Engineer: The target is a PadR family transcriptional regulator from Cytophagales, possibly just one domain.

Target sequence: MIETRLGDFEETVMLIVGILGDAEAYAFRIAKAFEQRTGRSISIGAVHSTLDRLETKGFVRSSLKNATSERGDRKKRIFVITALGKRVLKESMEFKVQLWKEYPAFAGKLGLTE

Starting minibinder: QSIYELLLEVINKYLPEDDPDYEEARATARTVQQIVKAAAGEPFSSAYEEELESLSAAELKQYISFDIGVLKNLLGGDEAEKALSRILRSILN

A model of the two together, with the target as the first chain:
């Protein structure tokens, strides 16, 4: 039972996998969505490397599937977050949110607390 | 002269070797070469080989264009962008 921390890049990639959903979370779409949402460009190869590391850790899994918008037998490696990955991501986000709520001057002024 | 070598010449001209983005630029250039080889039906080596083999020519061109755009952003500057655009046009023709 090994506790593994997520880096900021890994967290963002996993969130984008979840946002894109079934049949859309392949490396090219993830790289495009990453750039669109963060303003930072990353190569398709860097996305693949990160997803491979996350899959080795058991946080995502992949399979070859037809893209939803493609005709014929053209396949892409589609990623989904595993149950373990969802738990790790949720814990990481909840930890940061808890610390943010404990920072009264920032949290109150930014409206991030309930 | 390989696509990797052409891209590396542009990288070396506009990005110092000690720049924190240098290794990312080199890795991106290597990836572009593998995608170009896949599009040409040549032998290539990639961790995601199975996906590249399944892509259409149009999809492979999209991948190449995207990663050339990443290089443009890493190198910055008008002259680097012009050089990368010329290489991209050569690849896509």
């Amino acid at each position: 039972m090994i506790e593994t921390r997520l880096g900021d890049f890994e967290e963002t990639v996993m969130l984008i996998v979840g946002i894109l959903g079934d049949a859309e979370a392949y490396a090219f779409r993830i790289a495009k969505a990453f750039e669109q949402r963060t303003g930072r460009s990353i190569s398709i190869g860097a996305v693949h490397s990160t997803l491979d590391r996350l899959e080795t850790k058991g946080f995502v899994r992949s399979s070859l599937k037809n893209a939803t918008s493609e005709r014929g037998d053209r396949k892409k490696r589609i990623f989904v977050i595993t149950a373990l990955g969802k738990r790790v991501l949720k814990e990481s986000m909840e930890f940061k949110v808890q610390l943010w709520k404990e920072y009264p001057a920032f949290a109150g002024k930014l409206g991030l607390t309930e | 002269q390989s696509i990797y070598e052409l891209l590396l010449e542009v990288i070396n001209k506009y990005l110092p070797e000690d720049d924190p983005d240098y290794e990312e630029a080199r890795a991106t250039a290597r990836t572009v070469q593998q995608i170009v080889k896949a599009a040409a039906g040549e032998p290539f080596s990639s961790a995601y080989e199975e996906e590249l083999e399944s892509l259409s020519a149009a999809e492979l061109k999209q991948y190449i264009s995207f990663d050339i755009g990443v290089l443009k952003n890493l190198l910055g500057g008008d002259e680097a962008e012009k050089a990368l655009s010329r290489i991209l046009r050569s690849i896509l023709n």

Analyst: Every structure and binding verdict here comes from computation, not experiment.

Engineer: The first trial is E59L/Y63N. Binder E59 forms a salt bridge with target K76, and binder Y63 rests against target F28 and I44. Does binding rise, fall or hold?

Analyst: Predicted binding falls sharply, and no reliable pose emerges. Losing the charge pair, the aromatic packing or both could explain it. The starting design remains the reference.

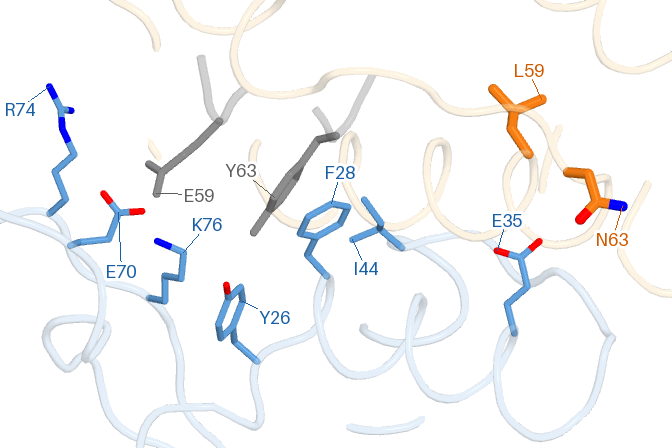
E59L/Y63N overlaid on the earlier pose near target F28, I44 and K76, with old side chains gray, new ones orange and target residues blue. Each close-up shows one of several predicted models, with close polar atoms joined by dashes; only those that persist from model to model count as bonds in the text.

Engineer: Is E24Y/F66Y beneficial? E24 grazes target S41 and I42, while F66 sits against target F28, A31, K32 and I44.

Analyst: No, it is predicted to be very detrimental. With no dependable pose, neither tyrosine can be singled out.

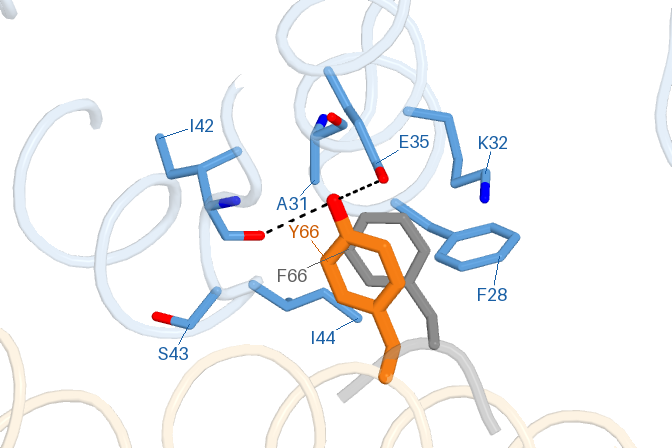
F66Y beside target F28, A31, K32 and I44.

Engineer: Is E51W/Q62Y/D67F favourable? E51 hydrogen-bonds to target H48, and Q62 touches target F28. D67 lies against target S43 and I44, hydrogen-bonding to the latter's backbone.

Analyst: The prediction is strongly unfavourable, with the pose uncertain. Three bulky rings may crowd the interface, and phenylalanine cannot make aspartate's hydrogen bond.

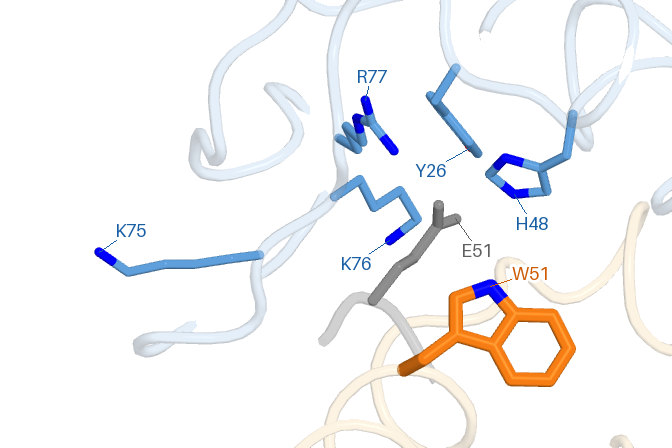
E51W overlaid on the earlier pose near target H48, K76 and R77.

Engineer: What is the impact of A47E/D67R? A47 brushes target D52 and R77, and D67 bonds to the target's I44 backbone.

Analyst: Very negative in the model, which finds no convincing pose. Arginine probably suits the backbone NH poorly, and glutamate could repel target D52.

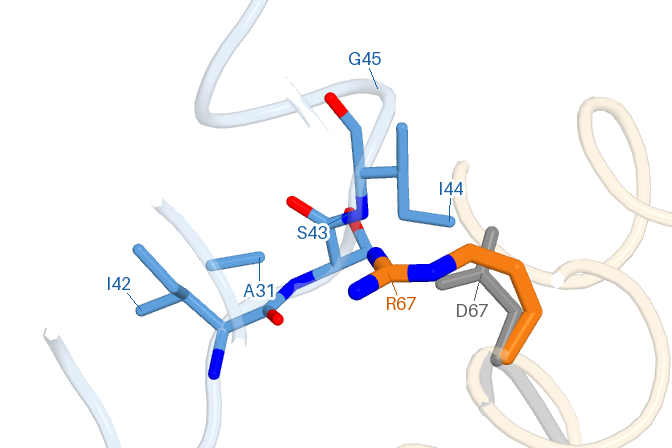
D67R overlaid on the earlier pose near target S43, I44 and G45.

Engineer: Does Y48E/S56D/N73S make the binder stick better? Y48 rests on target G45 and H48, S56 touches target R74, and N73 hydrogen-bonds to target S41.

Analyst: No, predicted binding is much worse and the placement unresolved. Losing the tyrosine's broad surface is one possible cause.

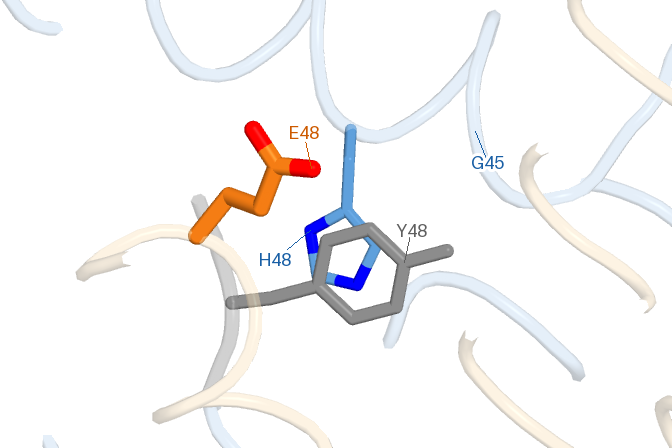
Y48E overlaid on the earlier pose near target G45 and H48.

Engineer: Could A27E/A47S weaken the interaction? Binder A27 has no lasting contact, and A47 skims target D52 and R77.

Analyst: Unlikely; it is predicted to strengthen it, and becomes the reference. S47 hydrogen-bonds to target D52, which may help, while E27 makes no stable contact. Binder E50 gains a salt bridge with target R77, though E51 loses its bond to target H48.

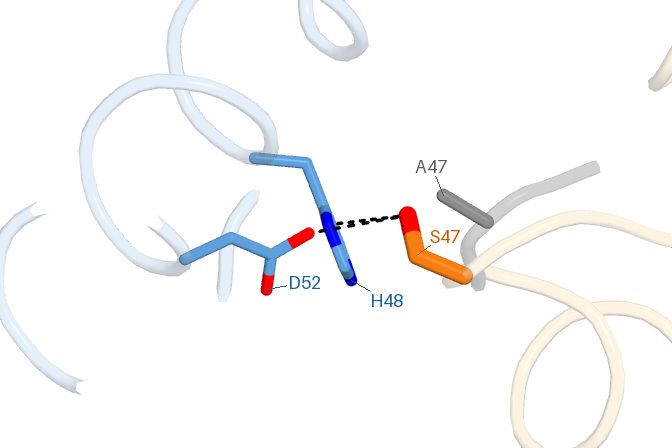
A47S beside target H48 and D52.

Engineer: Which way does T31S/E51A move binding? T31 lies against target G45, and E51 now against target K76.

Analyst: Predicted binding rises, so both mutations carry forward. S31 hydrogen-bonds to the target's G45 backbone, while A51 only grazes target H48 and R77. Dropping threonine's methyl may let the hydroxyl approach more closely.

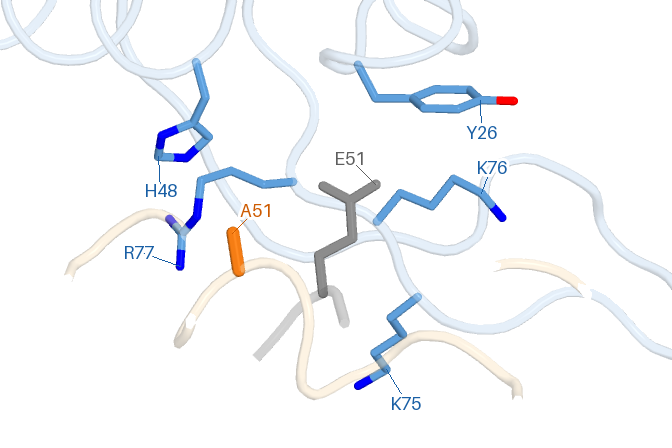
E51A near target H48, K76 and R77.

Engineer: Does D21K/A51E/L60Y benefit binding? Binder D21 and L60 lack lasting target contacts, and A51 has only those glancing ones.

Analyst: Yes, the model favours it, making it the reference. The restored E51 meets target K75 and K76 and hydrogen-bonds to the R77 backbone, while K21 and Y60 stay clear. Binder E50 gains packing on target L64 and K75, but S47 and Y48 lose hydrogen bonds. Glutamate plausibly suits this basic strand, yet the previous trial improved while removing it, so its own contribution is unclear.

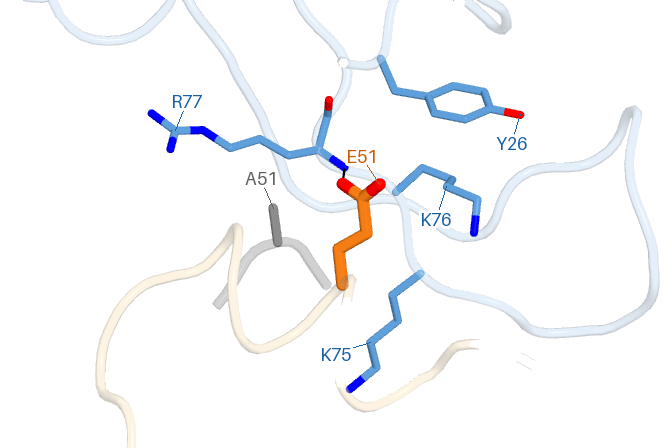
A51E near target K75, K76 and R77, with the old binder overlaid on the new pose.

Engineer: Is E24K/I35L/E59K a favourable change? E24 skims target R40, S41 and I42, I35 brushes target I44, and E59 pairs with target R74 and K76.

Analyst: No, it is predicted to be unfavourable and is dropped. K59 loses both salt bridges, K24 sits near target R40, and L35 loses touch. Positive charge probably clashes with these basic surroundings.

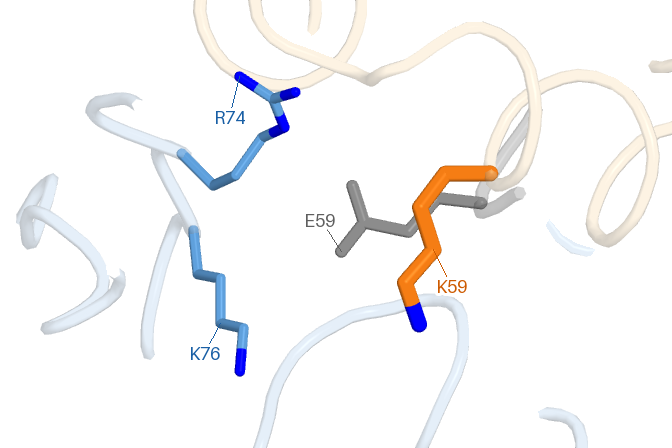
E59K near target R74 and K76.

Engineer: How does E24N/S85N affect binding? E24 lightly touches target R40 through I42, and binder S85 has no regular partner.

Analyst: Negligibly, by prediction, so the reference stands. N24 hydrogen-bonds to the target's S41 backbone and N85 stays clear, while binder V70 loses contact with target S43. The gain and loss may cancel.

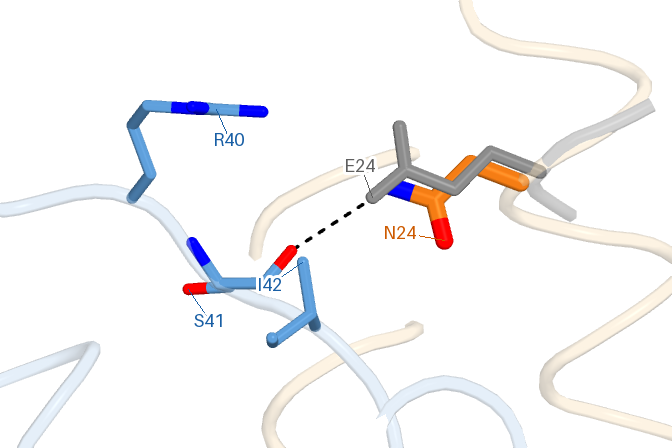
E24N beside target R40, S41 and I42.

Engineer: Does E59Q/Y63L tighten binding? E59 bridges to target R74 and K76, and Y63 covers target F28 and I44.

Analyst: No, computed binding is far worse. L63 keeps both partners, but Q59 merely brushes target D73 and R74. The lost charge is a likely cause, although leucine's smaller surface could also matter.

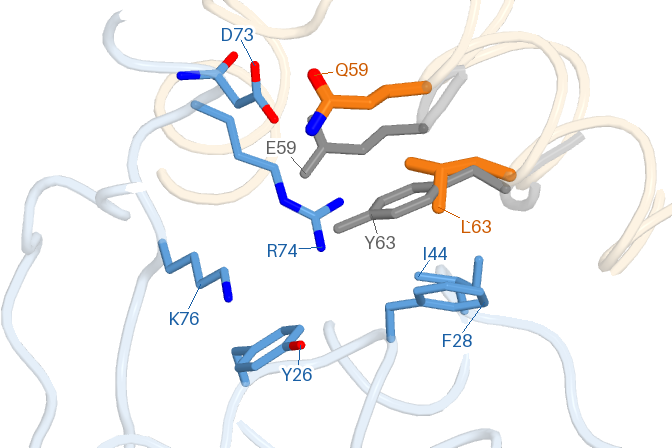
E59Q/Y63L near target F28, I44, R74 and K76.

Engineer: Could S31E/Y48F/F66Y weaken the interaction? S31 bonds to the target's G45 backbone, Y48 touches target H48, and F66 contacts target F28, A31, K32 and I44.

Analyst: Yes, it is predicted to. Yet E31 bonds to the target's I44 and G45 backbone, F48 adds packing on both residues, and Y66 adds backbone bonds to target A31 and I42. Binder E50 and E51 lose target K75, and E51 its bond to R77, so local gains may come at the strand's expense.

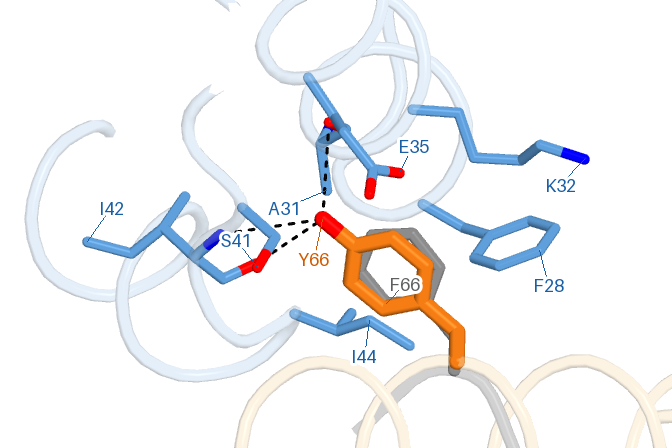
F66Y among target F28, A31, I42 and I44.

Engineer: Does Y63W/D67L raise, lower or preserve binding? Y63 rests on target F28 and I44, and D67 bonds to the I44 backbone.

Analyst: It greatly lowers predicted binding, leaving no trustworthy pose. Leucine cannot accept that hydrogen bond, and tryptophan may be too large.

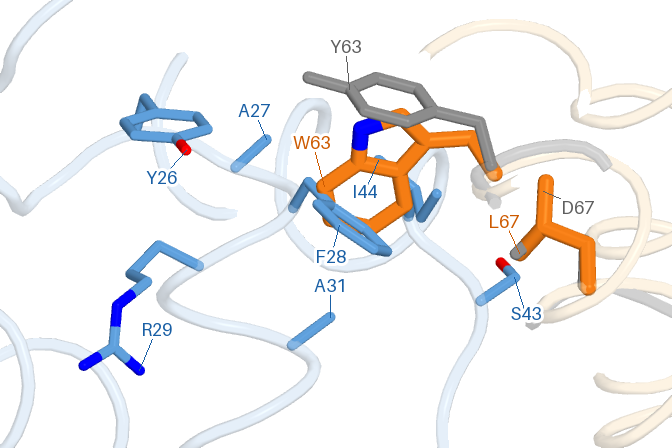
Y63W/D67L overlaid on the earlier pose near target F28, S43 and I44.

Engineer: Is T28F/S54Y beneficial? T28 touches target S43, and S54 hydrogen-bonds to the target's K75 backbone.

Analyst: No, the computed effect is severely detrimental, and the pose is unsettled. Either small residue may occupy a space too tight for a ring.

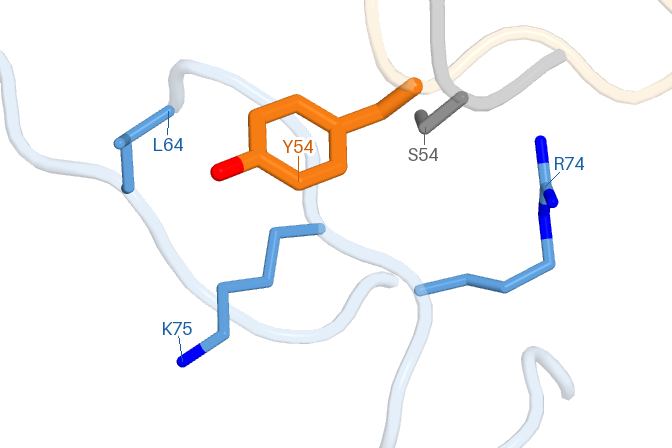
S54Y near target L64, R74 and K75.

Engineer: Would E27L/T28H be favourable? In the reference, E27 rests on target A46 and T28 on target S43.

Analyst: No, the prediction is highly unfavourable. H28 contacts target I42 and hydrogen-bonds to S43, while L27 only skims target A46 and binder E50 loses its packing on target K75. These shifts don't readily explain so large a drop.

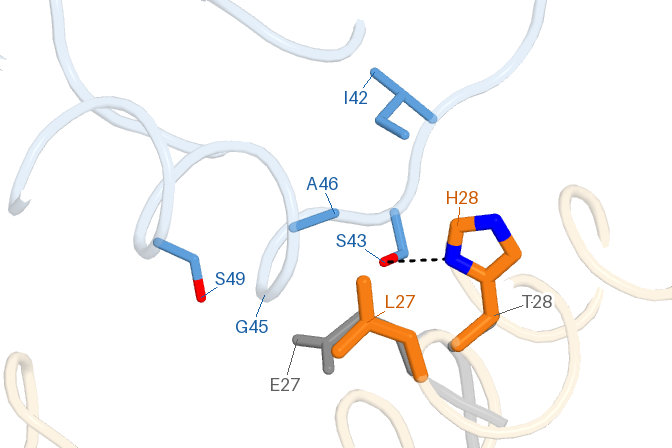
E27L/T28H beside target I42, S43 and A46.

Engineer: What impact does S31T/D67N have? S31 and D67 hydrogen-bond to the target backbone at G45 and I44, respectively.

Analyst: A strongly negative one, as modelled. N67 keeps aspartate's contacts, but T31 loses its bond, and binder E50 and E51 lose packing on target K75. That fits the earlier gain with serine, though the missing charge at 67 may contribute.

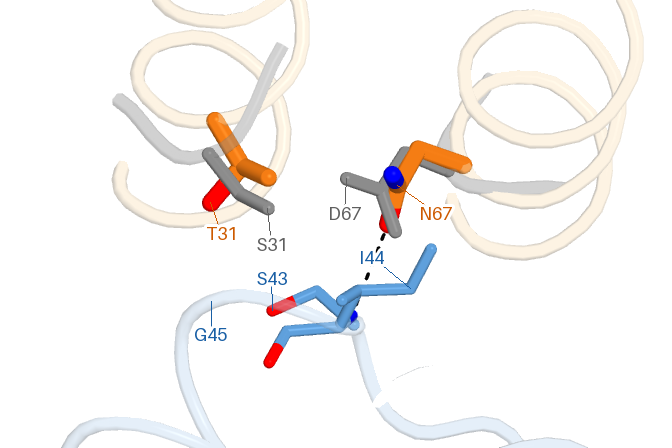
S31T/D67N beside target S43, I44 and G45.

Engineer: Does S54E/F66D/D67I improve binding? S54 and D67 bond to the target backbone at K75 and I44, and F66 contacts target F28, A31, K32 and I44.

Analyst: No, predicted binding is far poorer, without a credible pose. Placing a charge in a largely hydrophobic patch and removing a backbone partner are both plausible causes.

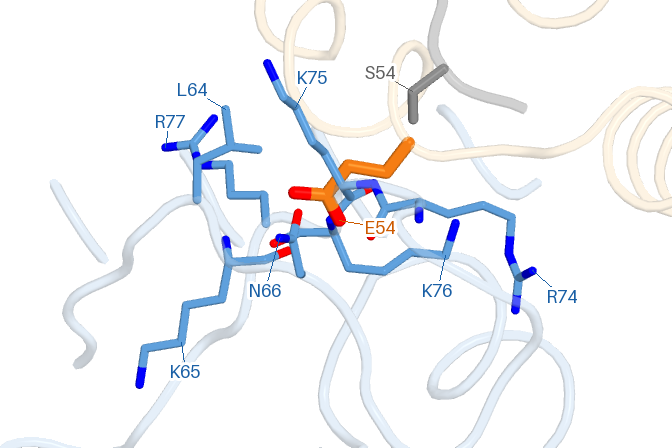
S54E overlaid on the earlier pose near target L64, R74 and K75.

Engineer: Which design is best overall?

Analyst: The reference from the eighth trial, carrying D21K/A27E/T31S/A47S/L60Y, with E51 restored. It is predicted to bind far better than the start, with a confidently modelled interface.

Final sequence: QSIYELLLEVINKYLPEDDPKYEEARETARSVQQIVKAAAGEPFSSSYEEELESLSAAEYKQYISFDIGVLKNLLGGDEAEKALSRILRSILN

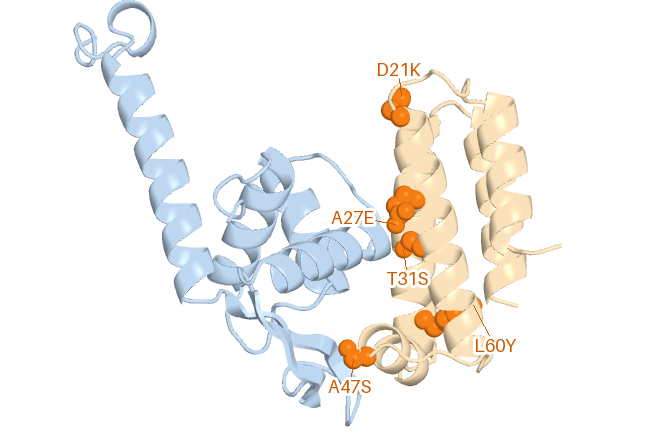
The final complex, target pale blue and binder pale orange, with side chains that differ from the start as orange spheres.

Engineer: What does this target want from a binder?

Analyst: The predictions favour aromatic Y63 and F66 against the target's F28 and I44 patch. They favour short polar side chains that bond to target backbone: S31 to G45, D67 to I44 and S54 to K75. Acidic E50, E51 and E59 complement the target's basic stretch from R74 to R77, most clearly at 59. Binder T28, Y48, V70 and N73 add contacts along target S41 to H48.

The predictions argue against removing the charge at 59, replacing D67 or Y63, or enlarging positions 28, 31 and 54, and extra hydrogen bonds alone don't ensure a gain. Because the mutations came in groups, each single-position preference remains an inference.